# Substitutions in a minibinder for ribosome hibernation promoting factor

The surface this binder covered on bacterial ribosome hibernation promoting factor had two parts. One was a helix rich in lysine and arginine, and the other a neighbouring patch of loops and strand edges that mixed polar and hydrophobic side chains.

The target sequence: MKIKVTSRRIELSEDMKGRATMEIEKLGRFFDNIISASLVLTQDKHRFDGELTMNVSRSNLVAKASTEDMFATIEEVTDKMAAQLKKHKEKIKDRKQKGVASKKAKVELTTSVDDVEL

The starting binder, 89 residues long: HPNLVPFNEEQEDLHYAFLYELYELGEAFSEAESEDEIFIAVQRHLGKILRAMGEVLEALPPEDREQVFNEMAQNFVNAVDMARRRLAQ

Co-folded model of the target and the binder:
């Protein structure tokens, strides 16, 4: 997984970058198909905004959080992303079952048509 | 994500079946405690993964097959590399 942490209107310490990277790397423990992650952190007055984008094969997932504490924003945005990754896994499982059933139904229909036509 | 081959509904469903086989491999990787166990997991799952890849490619026009194959192969390589890096830490 390629991880990029970017800031706007704030300067990130190495400690903040390290903490953000660590939280994002924890998401990789749930999913081996994460290609890249990009976290953008910004300050808006007394709030710290985070937007985490993750590329998971042919899907882009986006999570956003806003709190009065930078580390809390990082934790909340990664927690929201973990929930989205879980839903994405469930979608994979459900769509896989649908795809197999559809292929079997198509093959059975084609076979029946061929058997009738002599 | 520029230059992705768009999928119709059948192709997308078949591609999800490939992603599911990668998910099953990833679960086996999570239990691996050595590089040997990673390669054993690959050996056990490779046939299913290759079959799922073949079904996606068969549903595609010939001109799109190389690009989509490279995409799926890169997803597989990335999964193996992530598991090996996790063990090296």
């Amino acid at each position: 997984m390629k991880i990029k942490v970017t800031s706007r209107r704030i300067e990130l310490s190495e400690d903040m970058k390290g903490r953000a990277t660590m939280e994002i790397e924890k998401l990789g423990r749930f999913f081996d198909n994460i290609i890249s992650a990009s976290l953008v952190l910004t300050q808006d007055k007394h709030r710290f905004d985070g937007e985490l984008t993750m590329n998971v094969s042919r899907s882009n997932l986006v999570a956003k959080a806003s709190t009065e504490d930078m580390f809390a924003t990082i934790e909340e945005v990664t927690d929201k992303m973990a929930a989205q990754l879980k839903k994405h896994k469930e979608k994979i499982k459900d769509r896989k079952q649908k795809g197999v059933a559809s292929k079997k139904a198509k093959v059975e229909l084609t076979t029946s048509v061929d058997d009738v036509e002599l | 994500h520029p230059n992705l081959v768009p999928f119709n509904e059948e192709q997308e469903d078949l591609h999800y079946a490939f992603l599911y086989e990668l998910y099953e491999l990833g679960e086996a990787f999570s239990e691996a405690e050595s590089e040997d166990e990673i390669f054993i997991a690959v050996q056990r799952h490779l046939g299913k993964i290759l079959r799922a890849m073949g079904e996606v490619l068969e549903a595609l026009p010939p001109e799109d097959r190389e690009q989509v194959f490279n995409e799926m192969a890169q997803n597989f390589v990335n999964a193996v590399d992530m598991a090996r890096r996790r063990l090296a830490q």

All structures and outcomes here were computed from modelled complexes, and none was measured. Each round made substitutions in the reference, meaning the best binder up to that point, and was compared with it.

## Round 1: Phe7 to Tyr, Leu14 to Ile, Phe29 to Tyr

With Phe7 to Tyr, Leu14 to Ile and Phe29 to Tyr, predicted affinity fell. Phe7, in the binder's opening loop, had rested against target Arg58, while the other two only grazed the target. The variant could not be placed reliably, leaving the cost of these conservative changes unexplained.

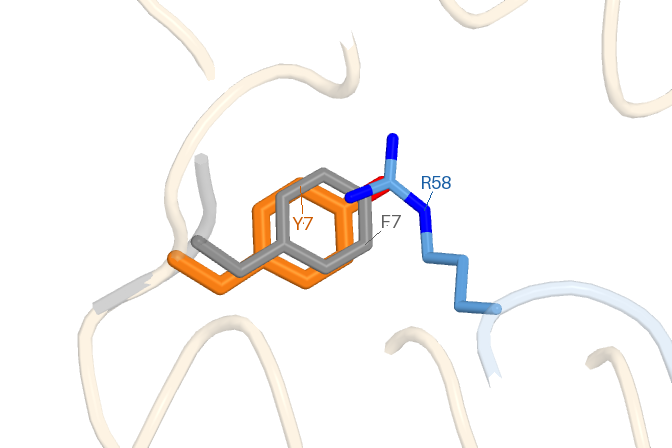
Phe7 to Tyr near target Arg58, overlaid on the earlier pose, with the old side chain gray, the new one orange and target residues blue. Only one of the repeated predictions is pictured each time, with dashes for its possible hydrogen bonds; the text counts only contacts that most of the models share.

## Round 2: Glu12 to Asp, Glu71 to Arg

Changing Glu12 to Asp and Glu71 to Arg made the binder a worse partner in the prediction. These glutamates, on helices 1 and 3, had formed salt bridges with target Arg95 and Arg58, respectively. No dependable pose emerged, but shortening one acid and reversing the other's charge could have disrupted those pairings.

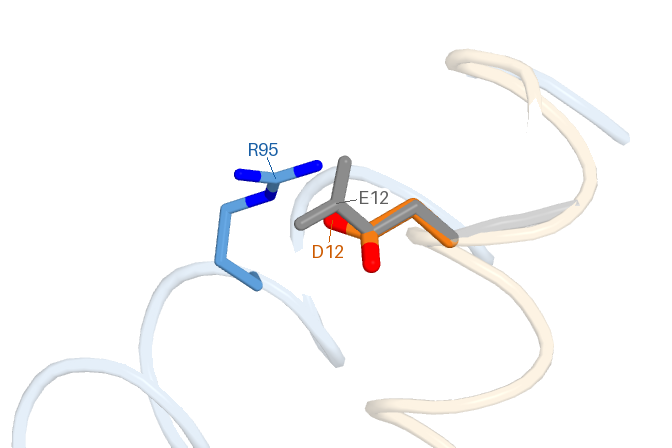
Glu12 to Asp near target Arg95, overlaid on the earlier pose.

## Round 3: His1 to Tyr, Tyr16 to Glu

This round tried His1 to Tyr and Tyr16 to Glu, and predicted affinity worsened. His1 had been peripheral, but Tyr16 on helix 1 had hydrogen-bonded to target Lys91 and lain against target Ile92 and Arg95. The new placement was uncertain, though glutamate would plausibly replace the ring's broad surface poorly.

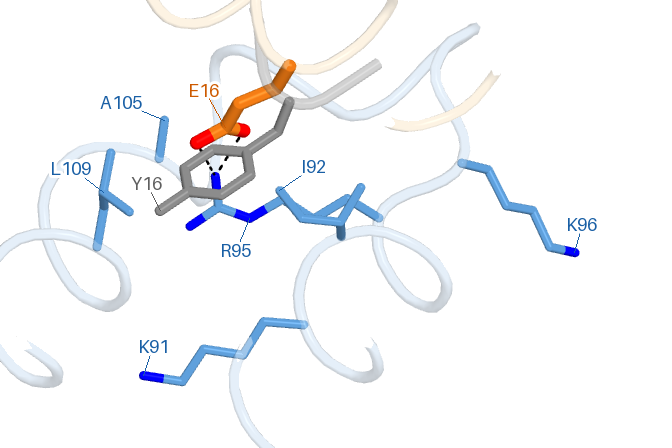
Tyr16 to Glu, with target residues including Lys91, Ile92 and Arg95.

## Round 4: His15 to Trp, Ala79 to Val

Introducing His15 to Trp and Ala79 to Val improved predicted binding. On helix 1, tryptophan kept histidine's contact with target Arg58, offering a larger aromatic face of the kind arginine favors. On helix 3, alanine had just brushed target Asp32, whereas valine settled against target Asn33.

Binder Asn75 and Asn78 also gained hydrogen bonds to target Asn33, although Tyr16 lost its bond to target Lys91. Either substitution may have tightened the fit, and both entered the reference.

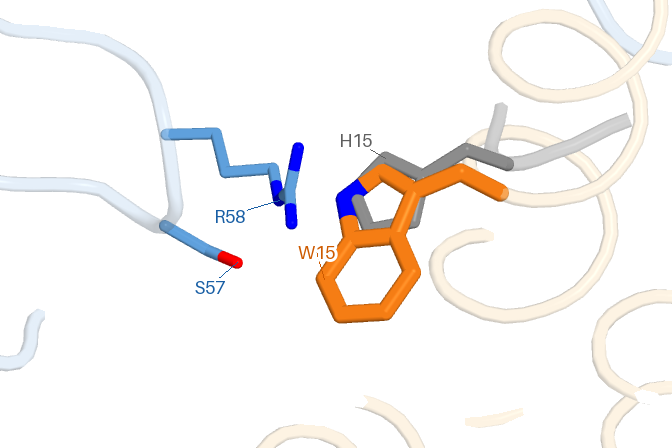
His15 to Trp beside target Ser57 and Arg58.

## Round 5: Phe7 to Gln, Glu21 to Lys, Asn78 to Thr

The variant with Phe7 to Gln, Glu21 to Lys and Asn78 to Thr was predicted to bind far less tightly than the reference, and had no trustworthy pose. It removed the ring beside target Arg58 and reversed a charge paired with target Lys96. It also replaced Asn78, which had hydrogen-bonded to target Asn33 and the Ile34 backbone while touching Ile35. Any of these could have mattered.

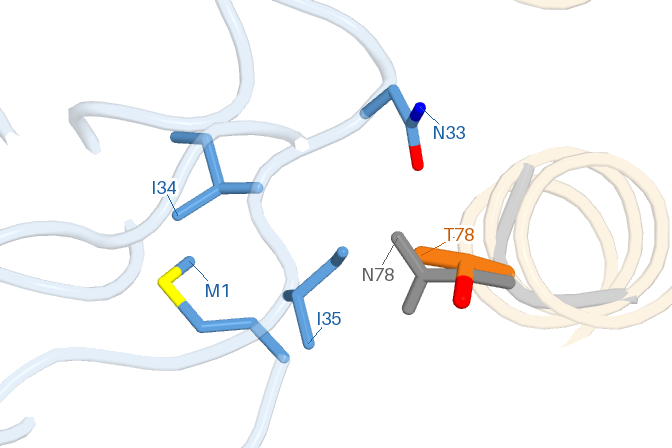
Asn78 to Thr near target Asn33, Ile34 and Ile35, overlaid on the earlier pose.

## Round 6: Phe7 to Pro, Glu9 to Asp

With Phe7 to Pro and Glu9 to Asp, predicted affinity dropped sharply. Glu9 had only skimmed target Arg95 in the reference, so the loss of Phe7 against target Arg58 seemed the likelier cause. The complex was too uncertain to confirm this.

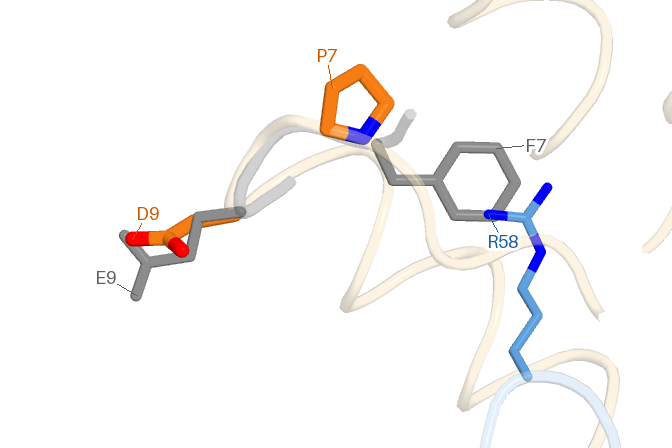
Phe7 to Pro and Glu9 to Asp, with target Arg58, overlaid on the earlier pose.

## Round 7: Tyr20 to Leu, Asn78 to Gln

Changing Tyr20 to Leu and Asn78 to Gln made modelled binding much worse, with no settled pose. Tyr20 on helix 1 had lain against target Lys93 and Lys96, whose long carbon chains suit a flat ring. Glutamine kept the amide of Asn78, but its extra length may have misaligned the bonds to target Asn33 and Ile34.

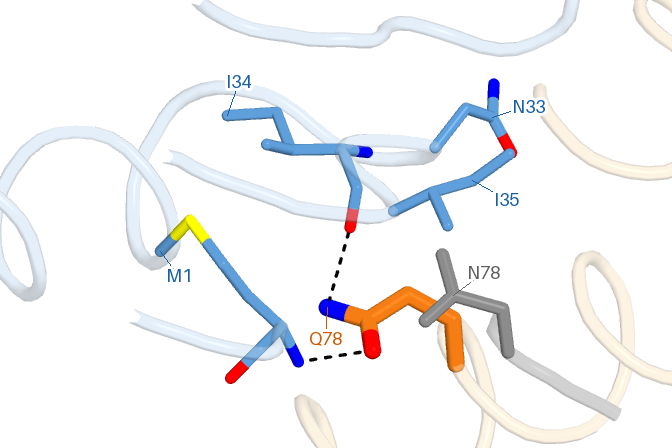
Asn78 to Gln beside target Met1, Asn33, Ile34 and Ile35.

## Round 8: Asp13 to Pro, Glu27 to Ala

Next came Asp13 to Pro and Glu27 to Ala, and predicted affinity worsened. These helix 1 acids had paired with target Arg95 and Lys89, respectively. The variant's position was unresolved, but neither replacement can form a salt bridge, and proline may also have distorted the helix.

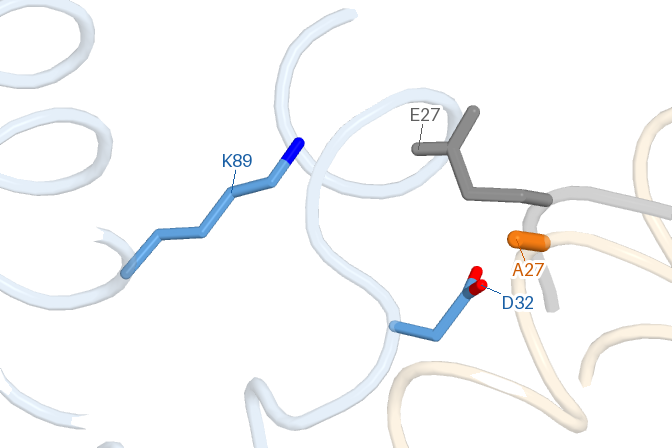
Glu27 to Ala, with target Asp32 and Lys89.

## Round 9: Leu19 to Gln, Arg85 to Glu

Introducing Leu19 to Gln and Arg85 to Glu improved predicted binding. Glutamine on helix 1 preserved leucine's contact with target Ile92. On helix 3, Arg85 had formed a salt bridge with target Glu25, while Glu85 found no lasting partner.

Elsewhere, binder Asn78 gained a hydrogen bond to the backbone of target Met1, and binder Met82 came against that same residue. A small adjustment of helix 3 may have outweighed the lost bridge. Both substitutions were carried forward.

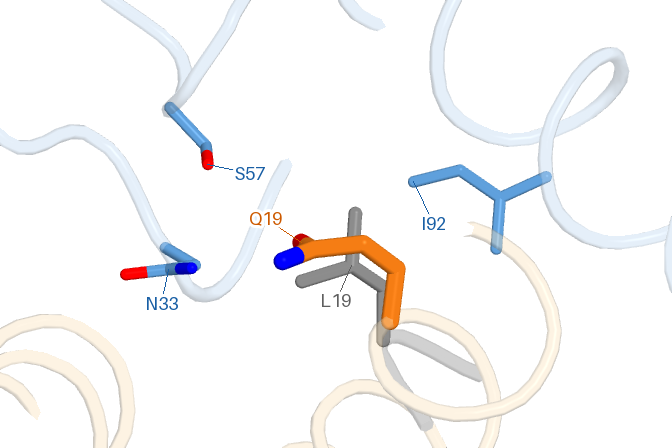
Leu19 to Gln beside target Asn33, Ser57 and Ile92.

## Round 10: Leu4 to Asp, Asn78 to Gln, Met82 to Phe

The variant with Leu4 to Asp, Asn78 to Gln and Met82 to Phe was expected to bind far less tightly than the reference. Leu4 had touched target Arg58, Asn78 had bonded to target Met1, Asn33 and Ile34, and Met82 had fitted against target Met1 and Asp32 through Ile34. A rigid ring may follow that loop less well than flexible methionine, though no reliable pose was available to check.

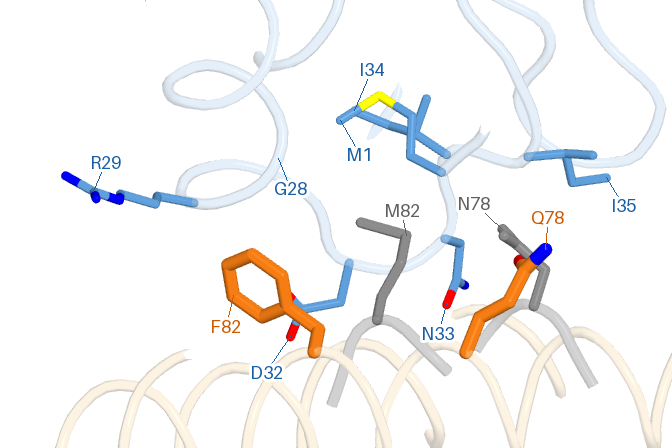
Met82 to Phe and Asn78 to Gln, with target residues including Met1, Asp32, Asn33 and Ile34.

## Round 11: Tyr23 to Glu, Asn75 to His

With Tyr23 to Glu and Asn75 to His, predicted affinity fell. Tyr23 on helix 1 had leaned on target Lys89 and Lys93. Glutamate instead met target Phe31 and Asp32, bonding to the latter's backbone but bringing like charges together, which was probably unfavorable. His75 touched target Ile35 and Ser57, without asparagine's hydrogen bonds to target Asn33 and Ser57.

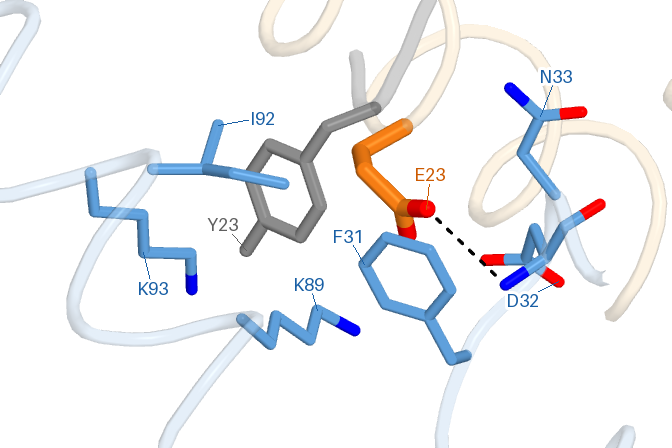
Tyr23 to Glu, with target residues including Phe31, Asp32, Lys89 and Lys93.

## Round 12: Glu9 to Asp, Gln74 to Ile, Asn78 to Lys

Changing Glu9 to Asp, Gln74 to Ile and Asn78 to Lys made predicted binding much worse and left the pose in doubt. The first two had made only glancing contacts. Suspicion therefore fell on position 78, where a long, charged lysine seemed unlikely to reproduce asparagine's bonds to the target backbone.

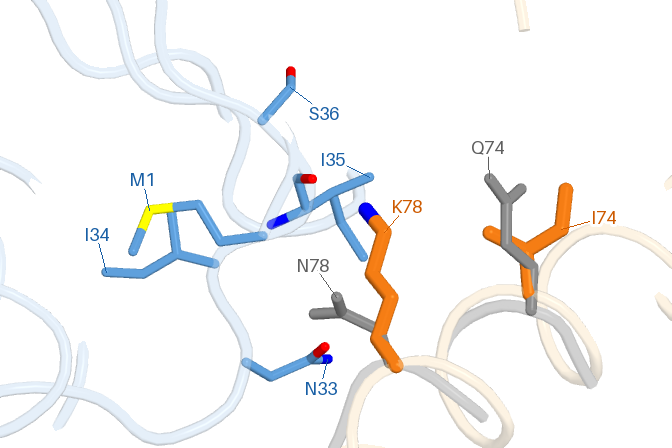
Asn78 to Lys and Gln74 to Ile near target Asn33, Ile34 and Ile35, overlaid on the earlier pose.

## Round 13: Val5 to Phe, Phe7 to Tyr, Tyr16 to Thr

This round combined Val5 to Phe, Phe7 to Tyr and Tyr16 to Thr, and predicted affinity worsened greatly. Val5 had bonded through its backbone to target Arg58, beside Phe7. Tyr16 had spanned target Lys91, Ile92 and Arg95, probably too wide a reach for threonine. Without a credible pose, the effects could not be separated.

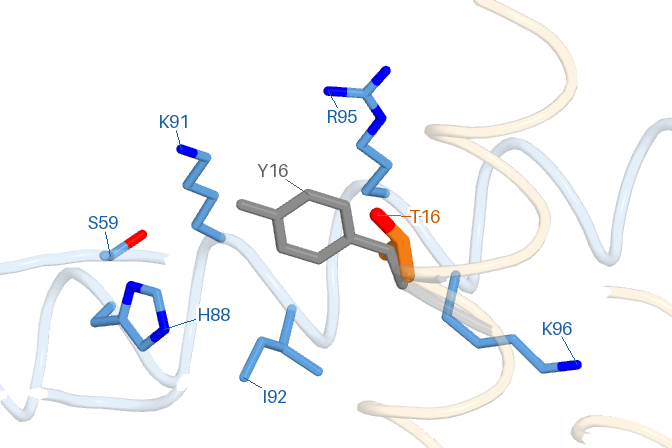
Tyr16 to Thr near target Lys91, Ile92 and Arg95, overlaid on the earlier pose.

## Round 14: Asp13 to Asn, Tyr23 to Leu, Glu55 to Asp

Introducing Asp13 to Asn, Tyr23 to Leu and Glu55 to Asp improved predicted binding. Asn13 held target Arg95 with a hydrogen bond in place of a salt bridge. Leu23 kept tyrosine's contacts with target Lys89 and Lys93, and Asp55 on helix 2 kept the bridge to target Lys103.

Binder Glu21 lost its bridge to target Lys96, but binder Glu27 no longer sat close to the like charge of target Asp32, which may have helped. All three substitutions joined the reference.

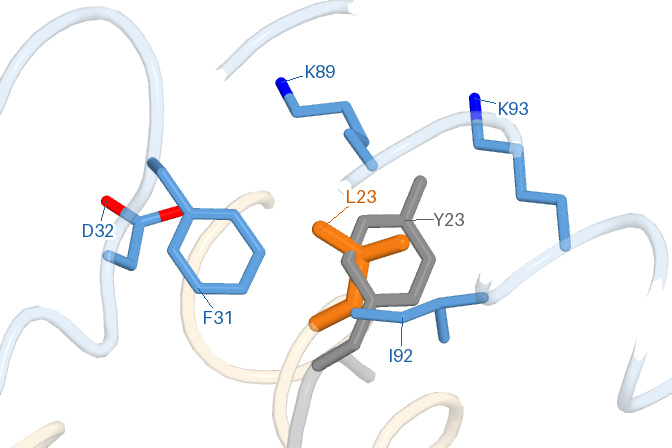
Tyr23 to Leu, with target residues including Asp32, Lys89 and Lys93.

## Round 15: Phe7 to Ala, Arg86 to Gln

The variant with Phe7 to Ala and Arg86 to Gln was predicted to bind far less tightly than the reference. Neither new residue held a stable contact, so the ring against target Arg58 and the helix 3 salt bridge to target Asp32 both disappeared. Binder Leu4 and Val5 also let go of target Arg58, suggesting that Phe7 had steadied the whole opening loop.

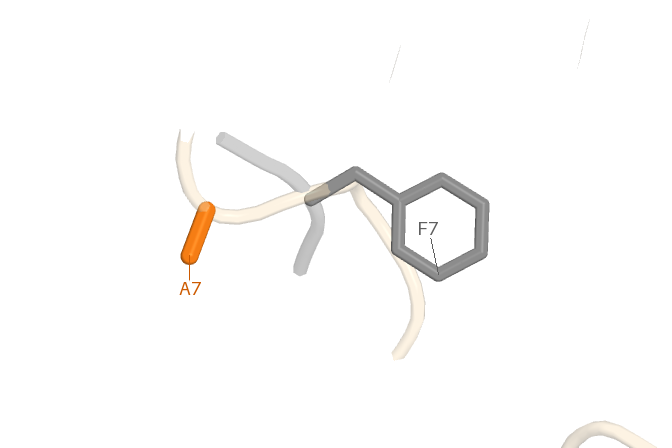
Phe7 to Ala, with the old binder overlaid on the new pose and no target residue near enough to draw.

## Round 16: Tyr16 to Ala, Glu27 to Asn, Asn78 to Tyr

With Tyr16 to Ala, Glu27 to Asn and Asn78 to Tyr, predicted affinity fell steeply. Ala16 still touched target Arg95 but lost target Lys91 and Ile92, while position 27 stayed marginal. Tyr78 bonded to the target backbone at Met1 and Ile34 but gave up target Asn33 and Ile35. Binder Tyr20, Leu23 and Met82 lost contacts too, suggesting a broadly loosened fit.

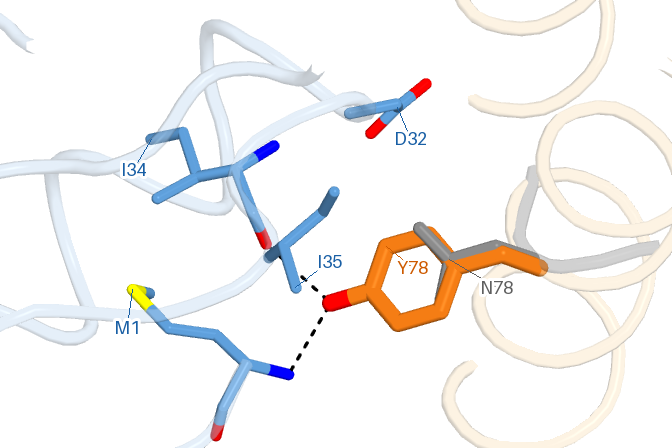
Asn78 to Tyr near target Met1, Asp32, Ile34 and Ile35, with the old binder overlaid on the new pose.

## Round 17: Phe7 to Gln, Glu12 to Phe, Met82 to His

Changing Phe7 to Gln, Glu12 to Phe and Met82 to His made modelled binding much worse. The original residues had rested against target Arg58, Arg95 and the Asp32 to Ile34 loop, respectively. Disturbing these separate sites together may explain why no convincing pose was found.

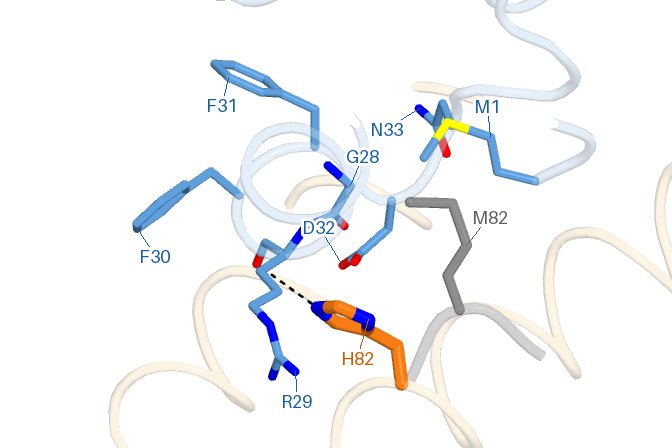
Met82 to His, with target residues including Phe31, Asp32 and Asn33.

## Round 18: Leu23 to Tyr, Asp55 to Glu

This round reverted Leu23 to Tyr and Asp55 to Glu, and predicted affinity worsened. Tyrosine touched the same target lysines as leucine, but Glu55 did not hold target Lys103, although it had in earlier designs. Binder Glu27 again approached target Asp32. Since Asn13 stayed in place, at least one of Leu23 and Asp55 appeared to be contributing.

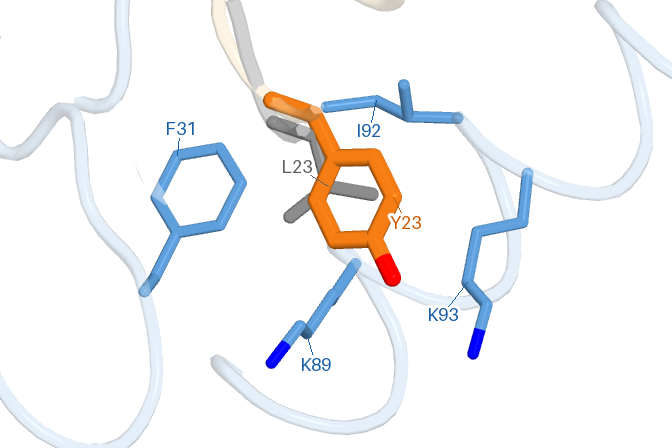
Leu23 to Tyr beside target Phe31, Lys89, Ile92 and Lys93.

## Round 19: Gly26 to Leu, Met82 to Pro

Introducing Gly26 to Leu and Met82 to Pro brought a large decline in predicted binding. Leu26 on helix 1 reached target Asp32, which glycine had hardly met, but Pro82 lost methionine's hold on the target loop. Binder Asn78 also lost its bonds to target Asn33 and Ile34, perhaps because proline disturbed helix 3.

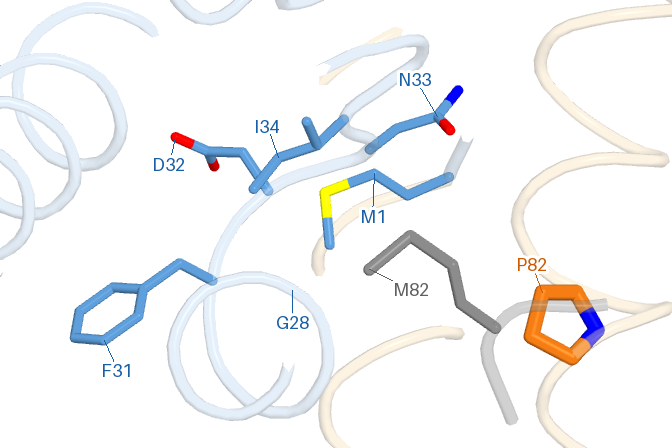
Met82 to Pro, with target residues including Asp32, Asn33 and Ile34.

## The final design

The best design came from round 14 and carried Trp15, Val79, Gln19, Glu85, Asn13, Leu23 and Asp55. It was predicted to bind far better than the starting binder, with a confidently modelled interface.

The final sequence: HPNLVPFNEEQENLWYAFQYELLELGEAFSEAESEDEIFIAVQRHLGKILRAMGDVLEALPPEDREQVFNEMAQNFVNVVDMARERLAQ

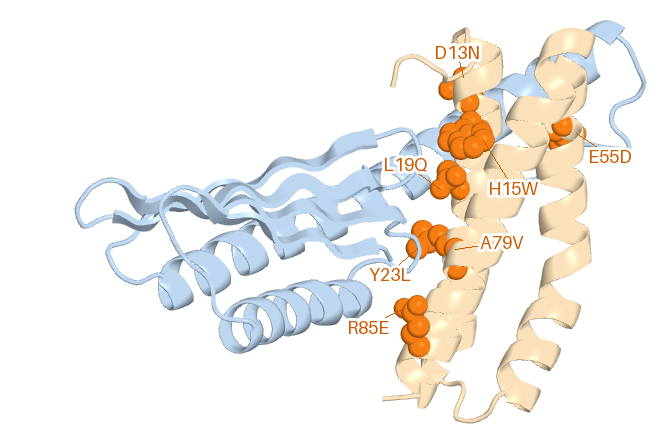
The final complex, with the target pale blue, the binder pale orange and side chains that differ from the start as orange spheres.

## What the predictions favored

Substitutions always came in groups, so preferences at single positions remain inferences. Around target Arg58, the predictions favored aromatic Phe7 and Trp15, supported by Leu4, the Val5 backbone and acidic Glu71.

Along the target's basic helix, they favored rings at binder positions 16 and 20 and leucine at 23, lying against target Ile92 and the surrounding lysine and arginine chains. Binder Asn13 offered a hydrogen bond to target Arg95, and Asp55 a negative charge to target Lys103.

At the target's Asp32 to Ile35 stretch, they favored compact amides at binder positions 75 and 78, small hydrophobic Val79, flexible Met82 and positive Arg86. Binder Gln19 bridged the two surfaces in the final model, touching target Ile92 and hydrogen-bonding to target Asn33.

Every variant that replaced Phe7, Tyr16, Asn78 or Met82 was predicted to bind worse, even when the change was conservative. The predictions favored leaving those residues alone, keeping proline out of the contact helices, and avoiding like charges opposite target Asp32 and Arg58.